Engineer: The target is a bacterial transcriptional regulator of the TetR family.

Target sequence: MGISERRFREQEQLKQLIVAQSWSIVAEEGWAALSLRKIADAIEYSVPVIYKHFSSKDDLIEYFTKEGFRLLAEQLASAISQDDSAEVKIRHIAEAYWSFAFTHQKHYEIMFGLGIPTCEAIQTVQEKRKTSEILLTVIEEAILQSKRTDTDKYLKMKTFWSIMHGLVAIELLSVNQKSIEPSAILKDAVDGYIKSLIN

Starting minibinder: MRRIRLEELPRVSREAYRQARKIIKSSKLSKRQKVMVNYEARGIGYELAAAFFRGGEKFNLKEFDKLLEAVEEKVKEA

Folding the sequences together gives this model.
């Protein structure tokens, strides 16, 4: 292993340590507690060393937002079986989305700006497009199998996102879960969505 | 072994994370090593959710235990 390869590996290991420490702060204290100085202190490096990898708190937030959308796309893809009908694929995507929001709540918060002002750069994240493409492909399949030719697939994709985010956002804000089980509400919403899509 | 329902998944996931963090916190790993293993343990929760969706009727709490065993192995390796 040459000197250039060792230095590259060392720089990547340091970047990974910065990311891991950033996440430790977020997981324990929330997004508001994140700062480059706090990270530098915790890993015993100087702030200028941190700046070589991340120029601001917003740069770190963007990093984790991209990671969040990549992880979401992976989970949605893993919920799809080629043997399933388009309707079953949509149900599984909805379940995977719901599960992601609560199993990785800290990512979800910055991906969708819940309680944290979103920066404009986050709105154009390419990883977000990949997630949308997965959903759009399945919606297209459902429309084609329904023999409908007048359905706007982009409208249906946006409707699906809006429904799912609304269900998640309300549940995240809820301090009382006494009325209806989350799985029942999810099923009801998805049943209605599928009917509007293919009938 | 009882099957995990969809609405239970967030709670079970959070508990698995909490147990993993306890294992790591009580270990003899250095502070820096603990940070790295805790970060890697995030992936265990994600694999749990993915396994839930892939496993369907076969998925149960024993799969969660396997993921915690993986955390213990990471602690020993570090």

Analyst: All structures and binding effects here are model predictions, and experiments might show something different.

Engineer: What does A49K do in the binder's second helix?

Analyst: It makes a poorer predicted binder, so the parent sequence stays. A49 grazes the target's Q75 and S99, while the lysine variant has no reliable placement. A long, charged side chain may not fit there.

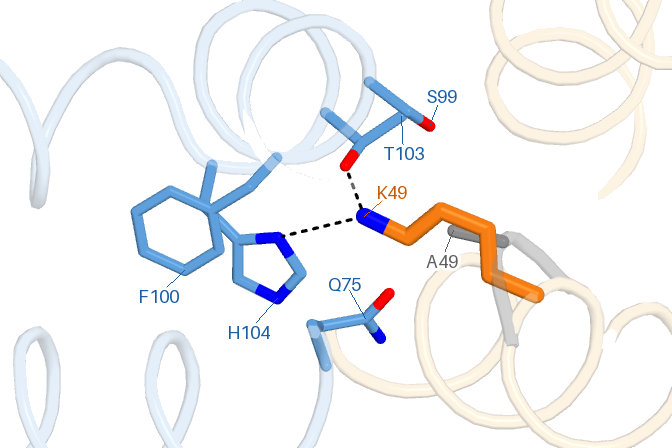
A49K near the target's Q75 and S99, with the old side chain gray, the new one orange and target residues blue. Each close-up shows one of several predicted models, with close polar atoms joined by dashes; only those that persist from model to model count as bonds in the text.

Engineer: And Y46L, a turn earlier?

Analyst: Predicted binding is about the same, and tyrosine stays. Both side chains rest against the target's L71, Q75 and H104, suggesting that this packing needs no aromatic ring.

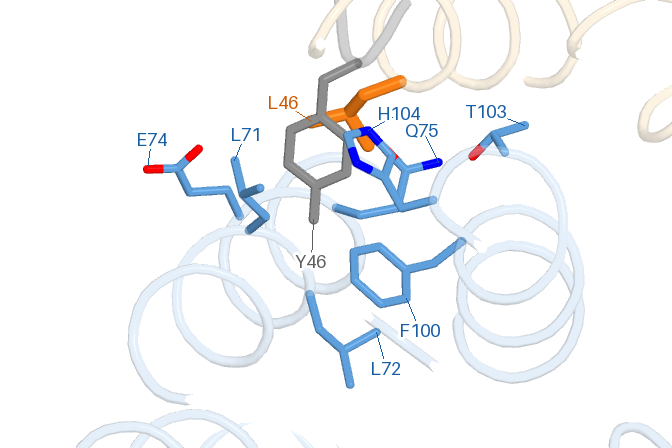
Y46L with the target's L71, Q75 and H104.

Engineer: What about removing a charge with R42Q?

Analyst: The variant is a comparable predicted binder and is set aside. Arginine lies against the target's W23 and forms a salt bridge with E67. Glutamine loses the bridge but keeps the packing and hydrogen-bonds to W23, which may compensate.

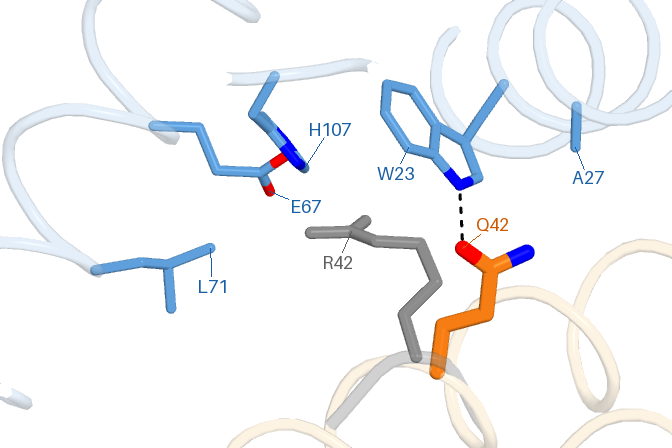
R42Q with the target's W23 and E67.

Engineer: How does A49S fare?

Analyst: It is a better predicted binder and becomes the parent sequence. Serine lightly brushes the target's T103 and H104 as well as Q75 and S99. The binder's Y46 leaves Q75 and hydrogen-bonds to the target's H104 and H107, and binder E7 no longer sits close to the like-charged target E181. The benefit may therefore be indirect.

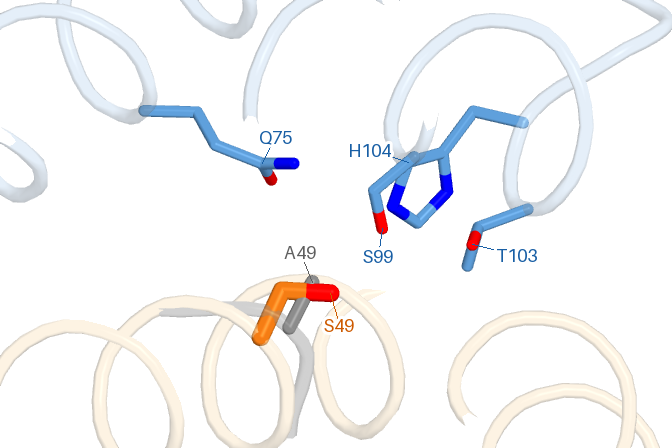
A49S among the target's Q75, S99, T103 and H104.

Engineer: What happens with P10N, in the first helix?

Analyst: This gives a better predicted binder, and it carries forward. Proline leans on the target's F102, whereas asparagine hydrogen-bonds to S99. Binder R42 also gains a hydrogen bond to target H107, though Y46 loses its bond to H104. Replacing proline may additionally steady the helix.

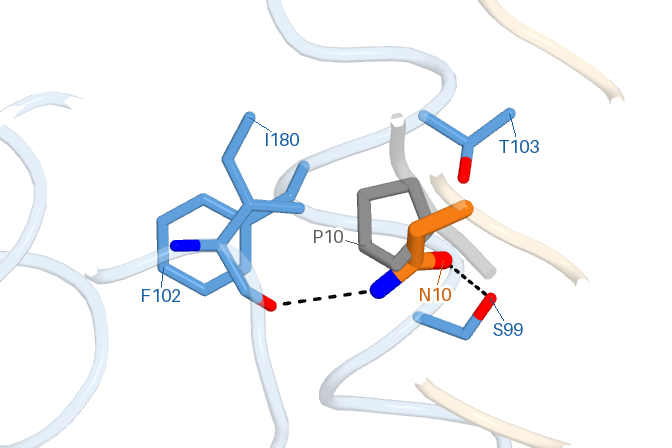
P10N beside the target's S99 and F102.

Engineer: Does reversing a charge with E47R matter?

Analyst: Predicted binding hardly moves, so glutamate stays. Neither side chain makes lasting contact with the target, which probably explains the indifference.

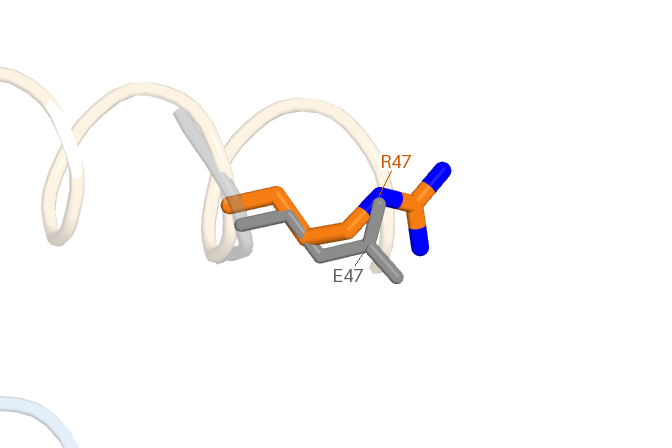
E47R, with no target residue close enough to draw.

Engineer: What does Y46H do?

Analyst: The result is a better predicted binder and a new parent sequence. Tyrosine contacts the target's L71, H104 and H107, hydrogen-bonding to the last. Histidine keeps L71 and bonds to E74 instead. Since leucine earlier made little difference, the gain may come from pairing a polar ring with that acid rather than from smaller size.

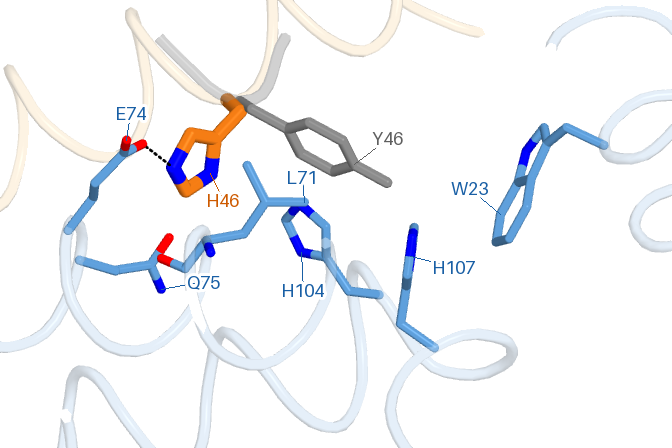
Y46H with the target's L71, E74, H104 and H107.

Engineer: How about M36F+Y39H+F53Y together?

Analyst: That is a far poorer predicted binder, and all three are dropped. In the parent sequence, M36 meets the target's Q16 and L17, Y39 covers V19, A20 and W23 while bonding to E67, and F53 nestles around A79 and A96. The variant cannot be placed with confidence, and no single mutation can be blamed.

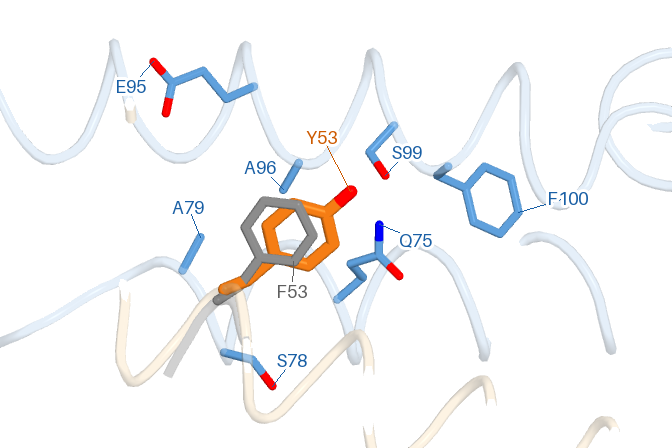
F53Y near the target's A79 and A96, with the variant laid onto the earlier design's pose.

Engineer: And V35Q?

Analyst: It yields a much poorer predicted binder, so valine stays. Valine sits against the target's A20 and Q21. Glutamine hydrogen-bonds to Q21 and touches S24 but leaves A20. The new bond apparently cannot replace a compact hydrophobic fit.

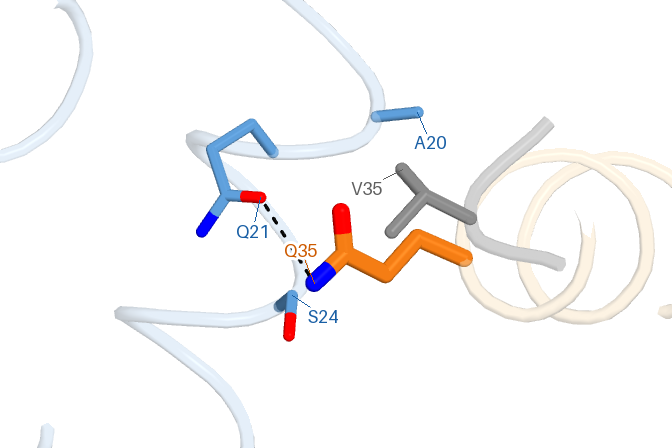
V35Q with the target's A20, Q21 and S24.

Engineer: What comes of Y39V?

Analyst: A far poorer predicted binder, which is discarded. Tyrosine spans the target's V19, A20 and W23 and offers its hydroxyl to E67, while valine reaches only A20. Binder M36, R42 and F53 also lose contacts, so the large ring probably helps seat the whole helix.

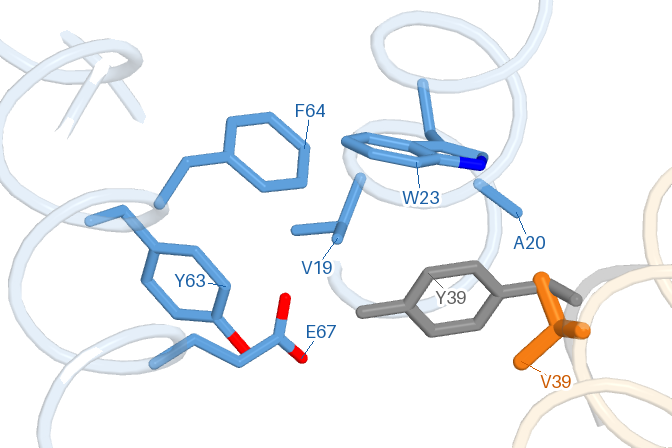
Y39V with the target's V19, A20, W23 and E67.

Engineer: What about R3K, in the binder's opening loop?

Analyst: It is neither a better nor a poorer predicted binder, and arginine remains. Arginine touches the target's S183, while lysine finds no consistent partner. Binder R2 and I4 pick up contacts with target H92 and E95, perhaps offsetting that loss.

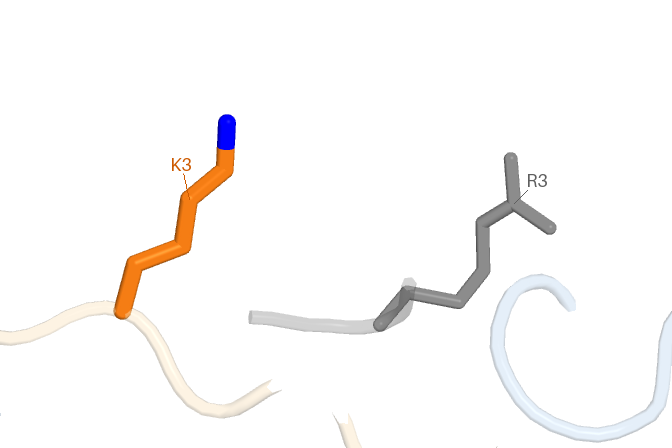
R3K, with the old binder laid onto the new pose and no target residue close enough to draw.

Engineer: How does F53T turn out?

Analyst: The variant is a much poorer predicted binder and is not kept. Phenylalanine fits among the target's Q75, S78, A79, E95, A96 and S99. Threonine hydrogen-bonds to Q75 but retains packing only with A79 and A96, and binder R54 loses its bond to target S78. Threonine likely leaves this site underfilled.

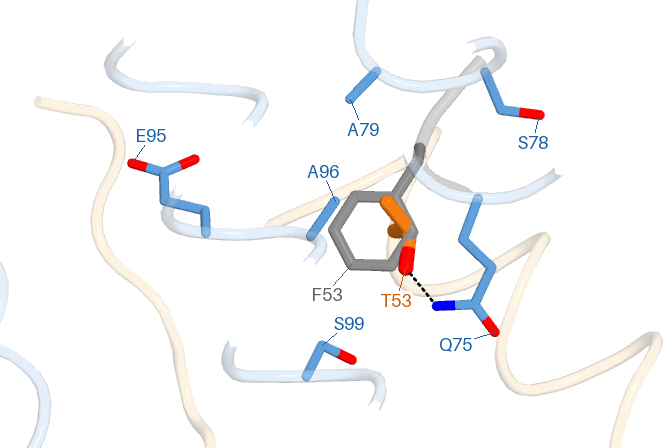
F53T among the target's Q75, S78, A79, E95, A96 and S99.

Engineer: And an acid at position 35, V35D?

Analyst: This is a far poorer predicted binder, so valine remains. Aspartate trades packing against the target's A20 and Q21 for a hydrogen bond to S24. Glutamine also gained a bond and fared badly, which suggests that this spot prefers a nonpolar side chain.

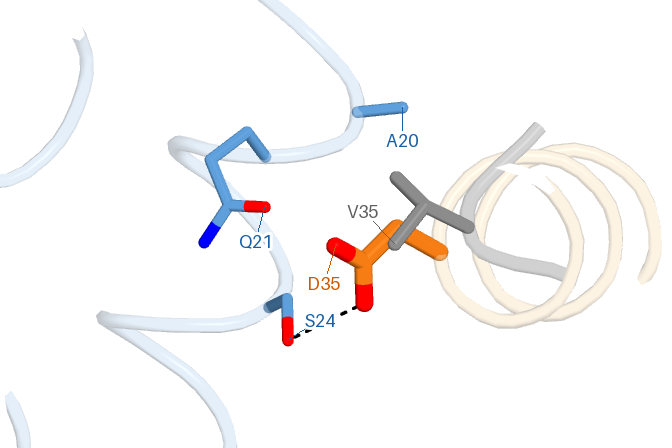
V35D with the target's A20, Q21 and S24.

Engineer: What does a ring do at position 42, with R42Y?

Analyst: It produces a better predicted binder, which becomes the parent sequence. Arginine by now touches the target's W23 and hydrogen-bonds to H107. Tyrosine keeps both interactions and also lies against H104 and H107, while binder H46 gains a bond to H104. An aromatic ring plausibly suits this cluster of target rings.

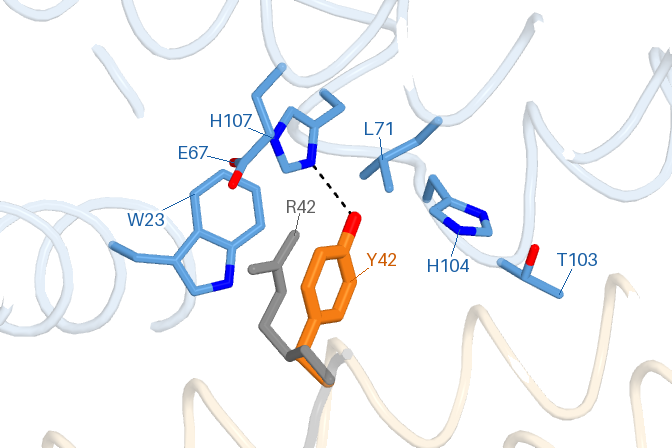
R42Y with the target's W23, H104 and H107.

Engineer: What about I4A+L6H+A50V?

Analyst: Together they make a better predicted binder, and all carry forward. Position 4 swaps a faint contact with the target's E95 for one with S183. H6 keeps leucine's contacts with target E95 and W98 and adds L186. Where A50 only skims target Q75 and S78, V50 rests on E74 and its backbone bonds to S78. The credit cannot be divided among them.

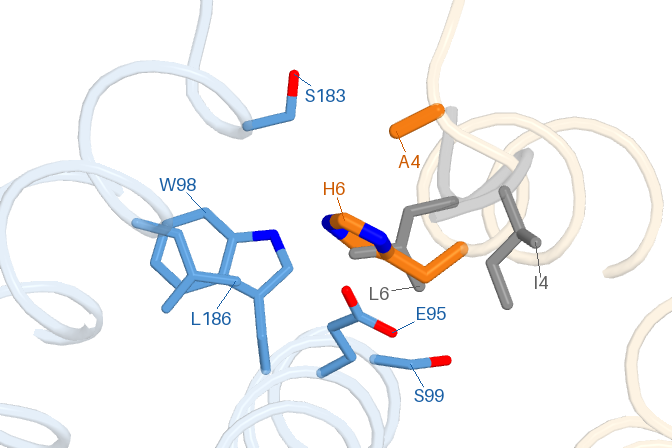
L6H and I4A with the target's E95, W98, S183 and L186.

Engineer: Does V50R change anything?

Analyst: It is a similar predicted binder, so valine is retained. Both residues lie against the target's E74 and hydrogen-bond to S78, valine through its backbone. Despite the nearby acid, arginine shows no salt bridge.

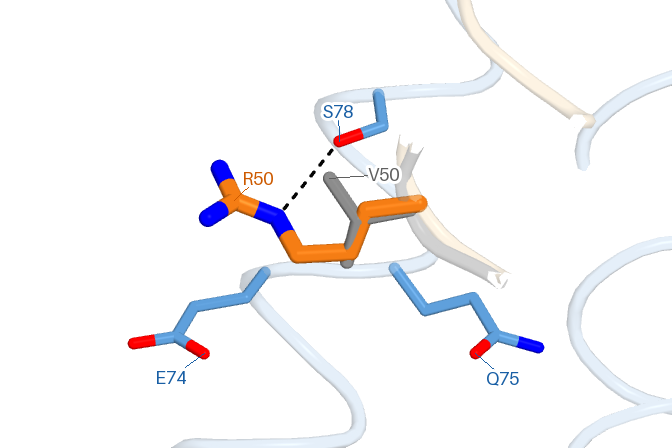
V50R with the target's E74, Q75 and S78.

Engineer: And R54K?

Analyst: Predicted binding is essentially level, leaving the parent sequence in place. Both residues bond to the target's S78 backbone to backbone, an interaction that needs no particular side chain.

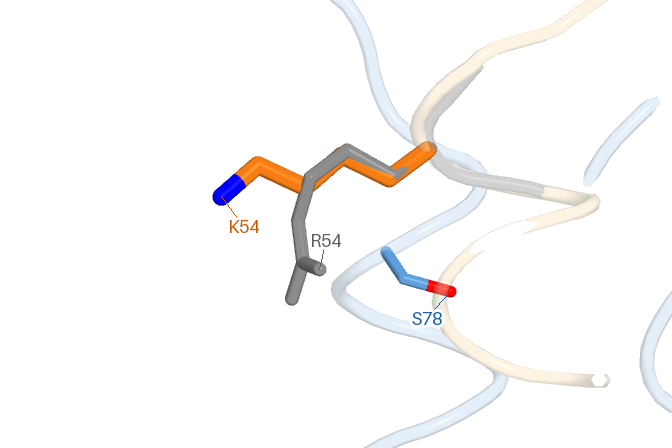
R54K beside the target's S78.

Engineer: What about Y17H, in the first helix?

Analyst: It gives an equivalent predicted binder and is not adopted. Tyrosine only grazes the target's T103, and histidine has no persistent contact, so there is probably little to lose.

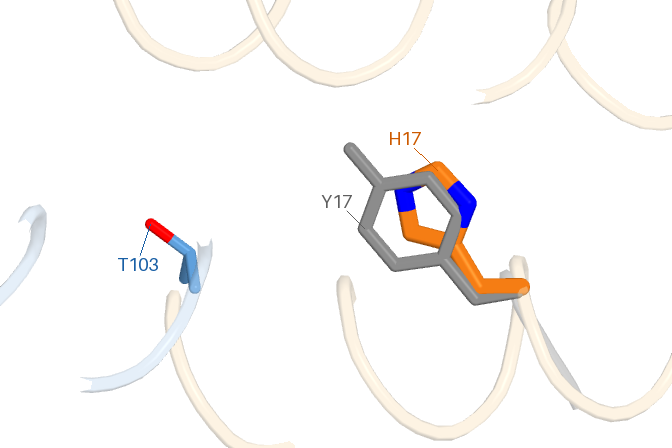
Y17H near the target's T103.

Engineer: Which design comes out best overall?

Analyst: The one carrying I4A+L6H+P10N+R42Y+Y46H+A49S+A50V. It is a far better predicted binder than the start, with a confidently modelled interface.

Final sequence: MRRARHEELNRVSREAYRQARKIIKSSKLSKRQKVMVNYEAYGIGHELSVAFFRGGEKFNLKEFDKLLEAVEEKVKEA

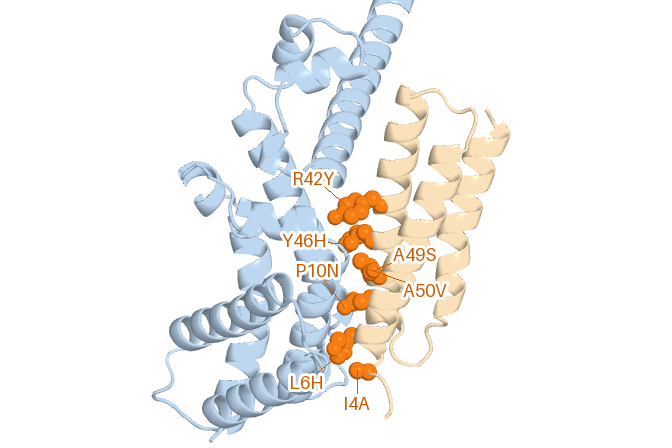
The final complex, with the target pale blue, the binder pale orange and side chains that differ from the start as orange spheres.

Engineer: So what does this target want from a binder?

Analyst: The predictions favor an interface carried mainly by the binder's second helix. They favor a compact hydrophobe at 35 against target A20, tyrosine at 39 spanning target V19 to W23 and bonding to E67, and phenylalanine at 53 over target A79 and A96. Between these, tyrosine at 42 suits the target's W23, H104 and H107, histidine at 46 pairs with target E74, and little serine suits 49.

On the first helix, asparagine at 10 is favored, bonding to target S99. H6 and V50 add contacts, though their benefit is seen only jointly with A4. Binder positions 3, 17, 47 and 54 tolerate the substitutions tried.

The predictions argue against lysine at 49, polar residues at 35, and small side chains at 39 or 53. At 35 and 53, a new hydrogen bond does not make up for lost hydrophobic packing.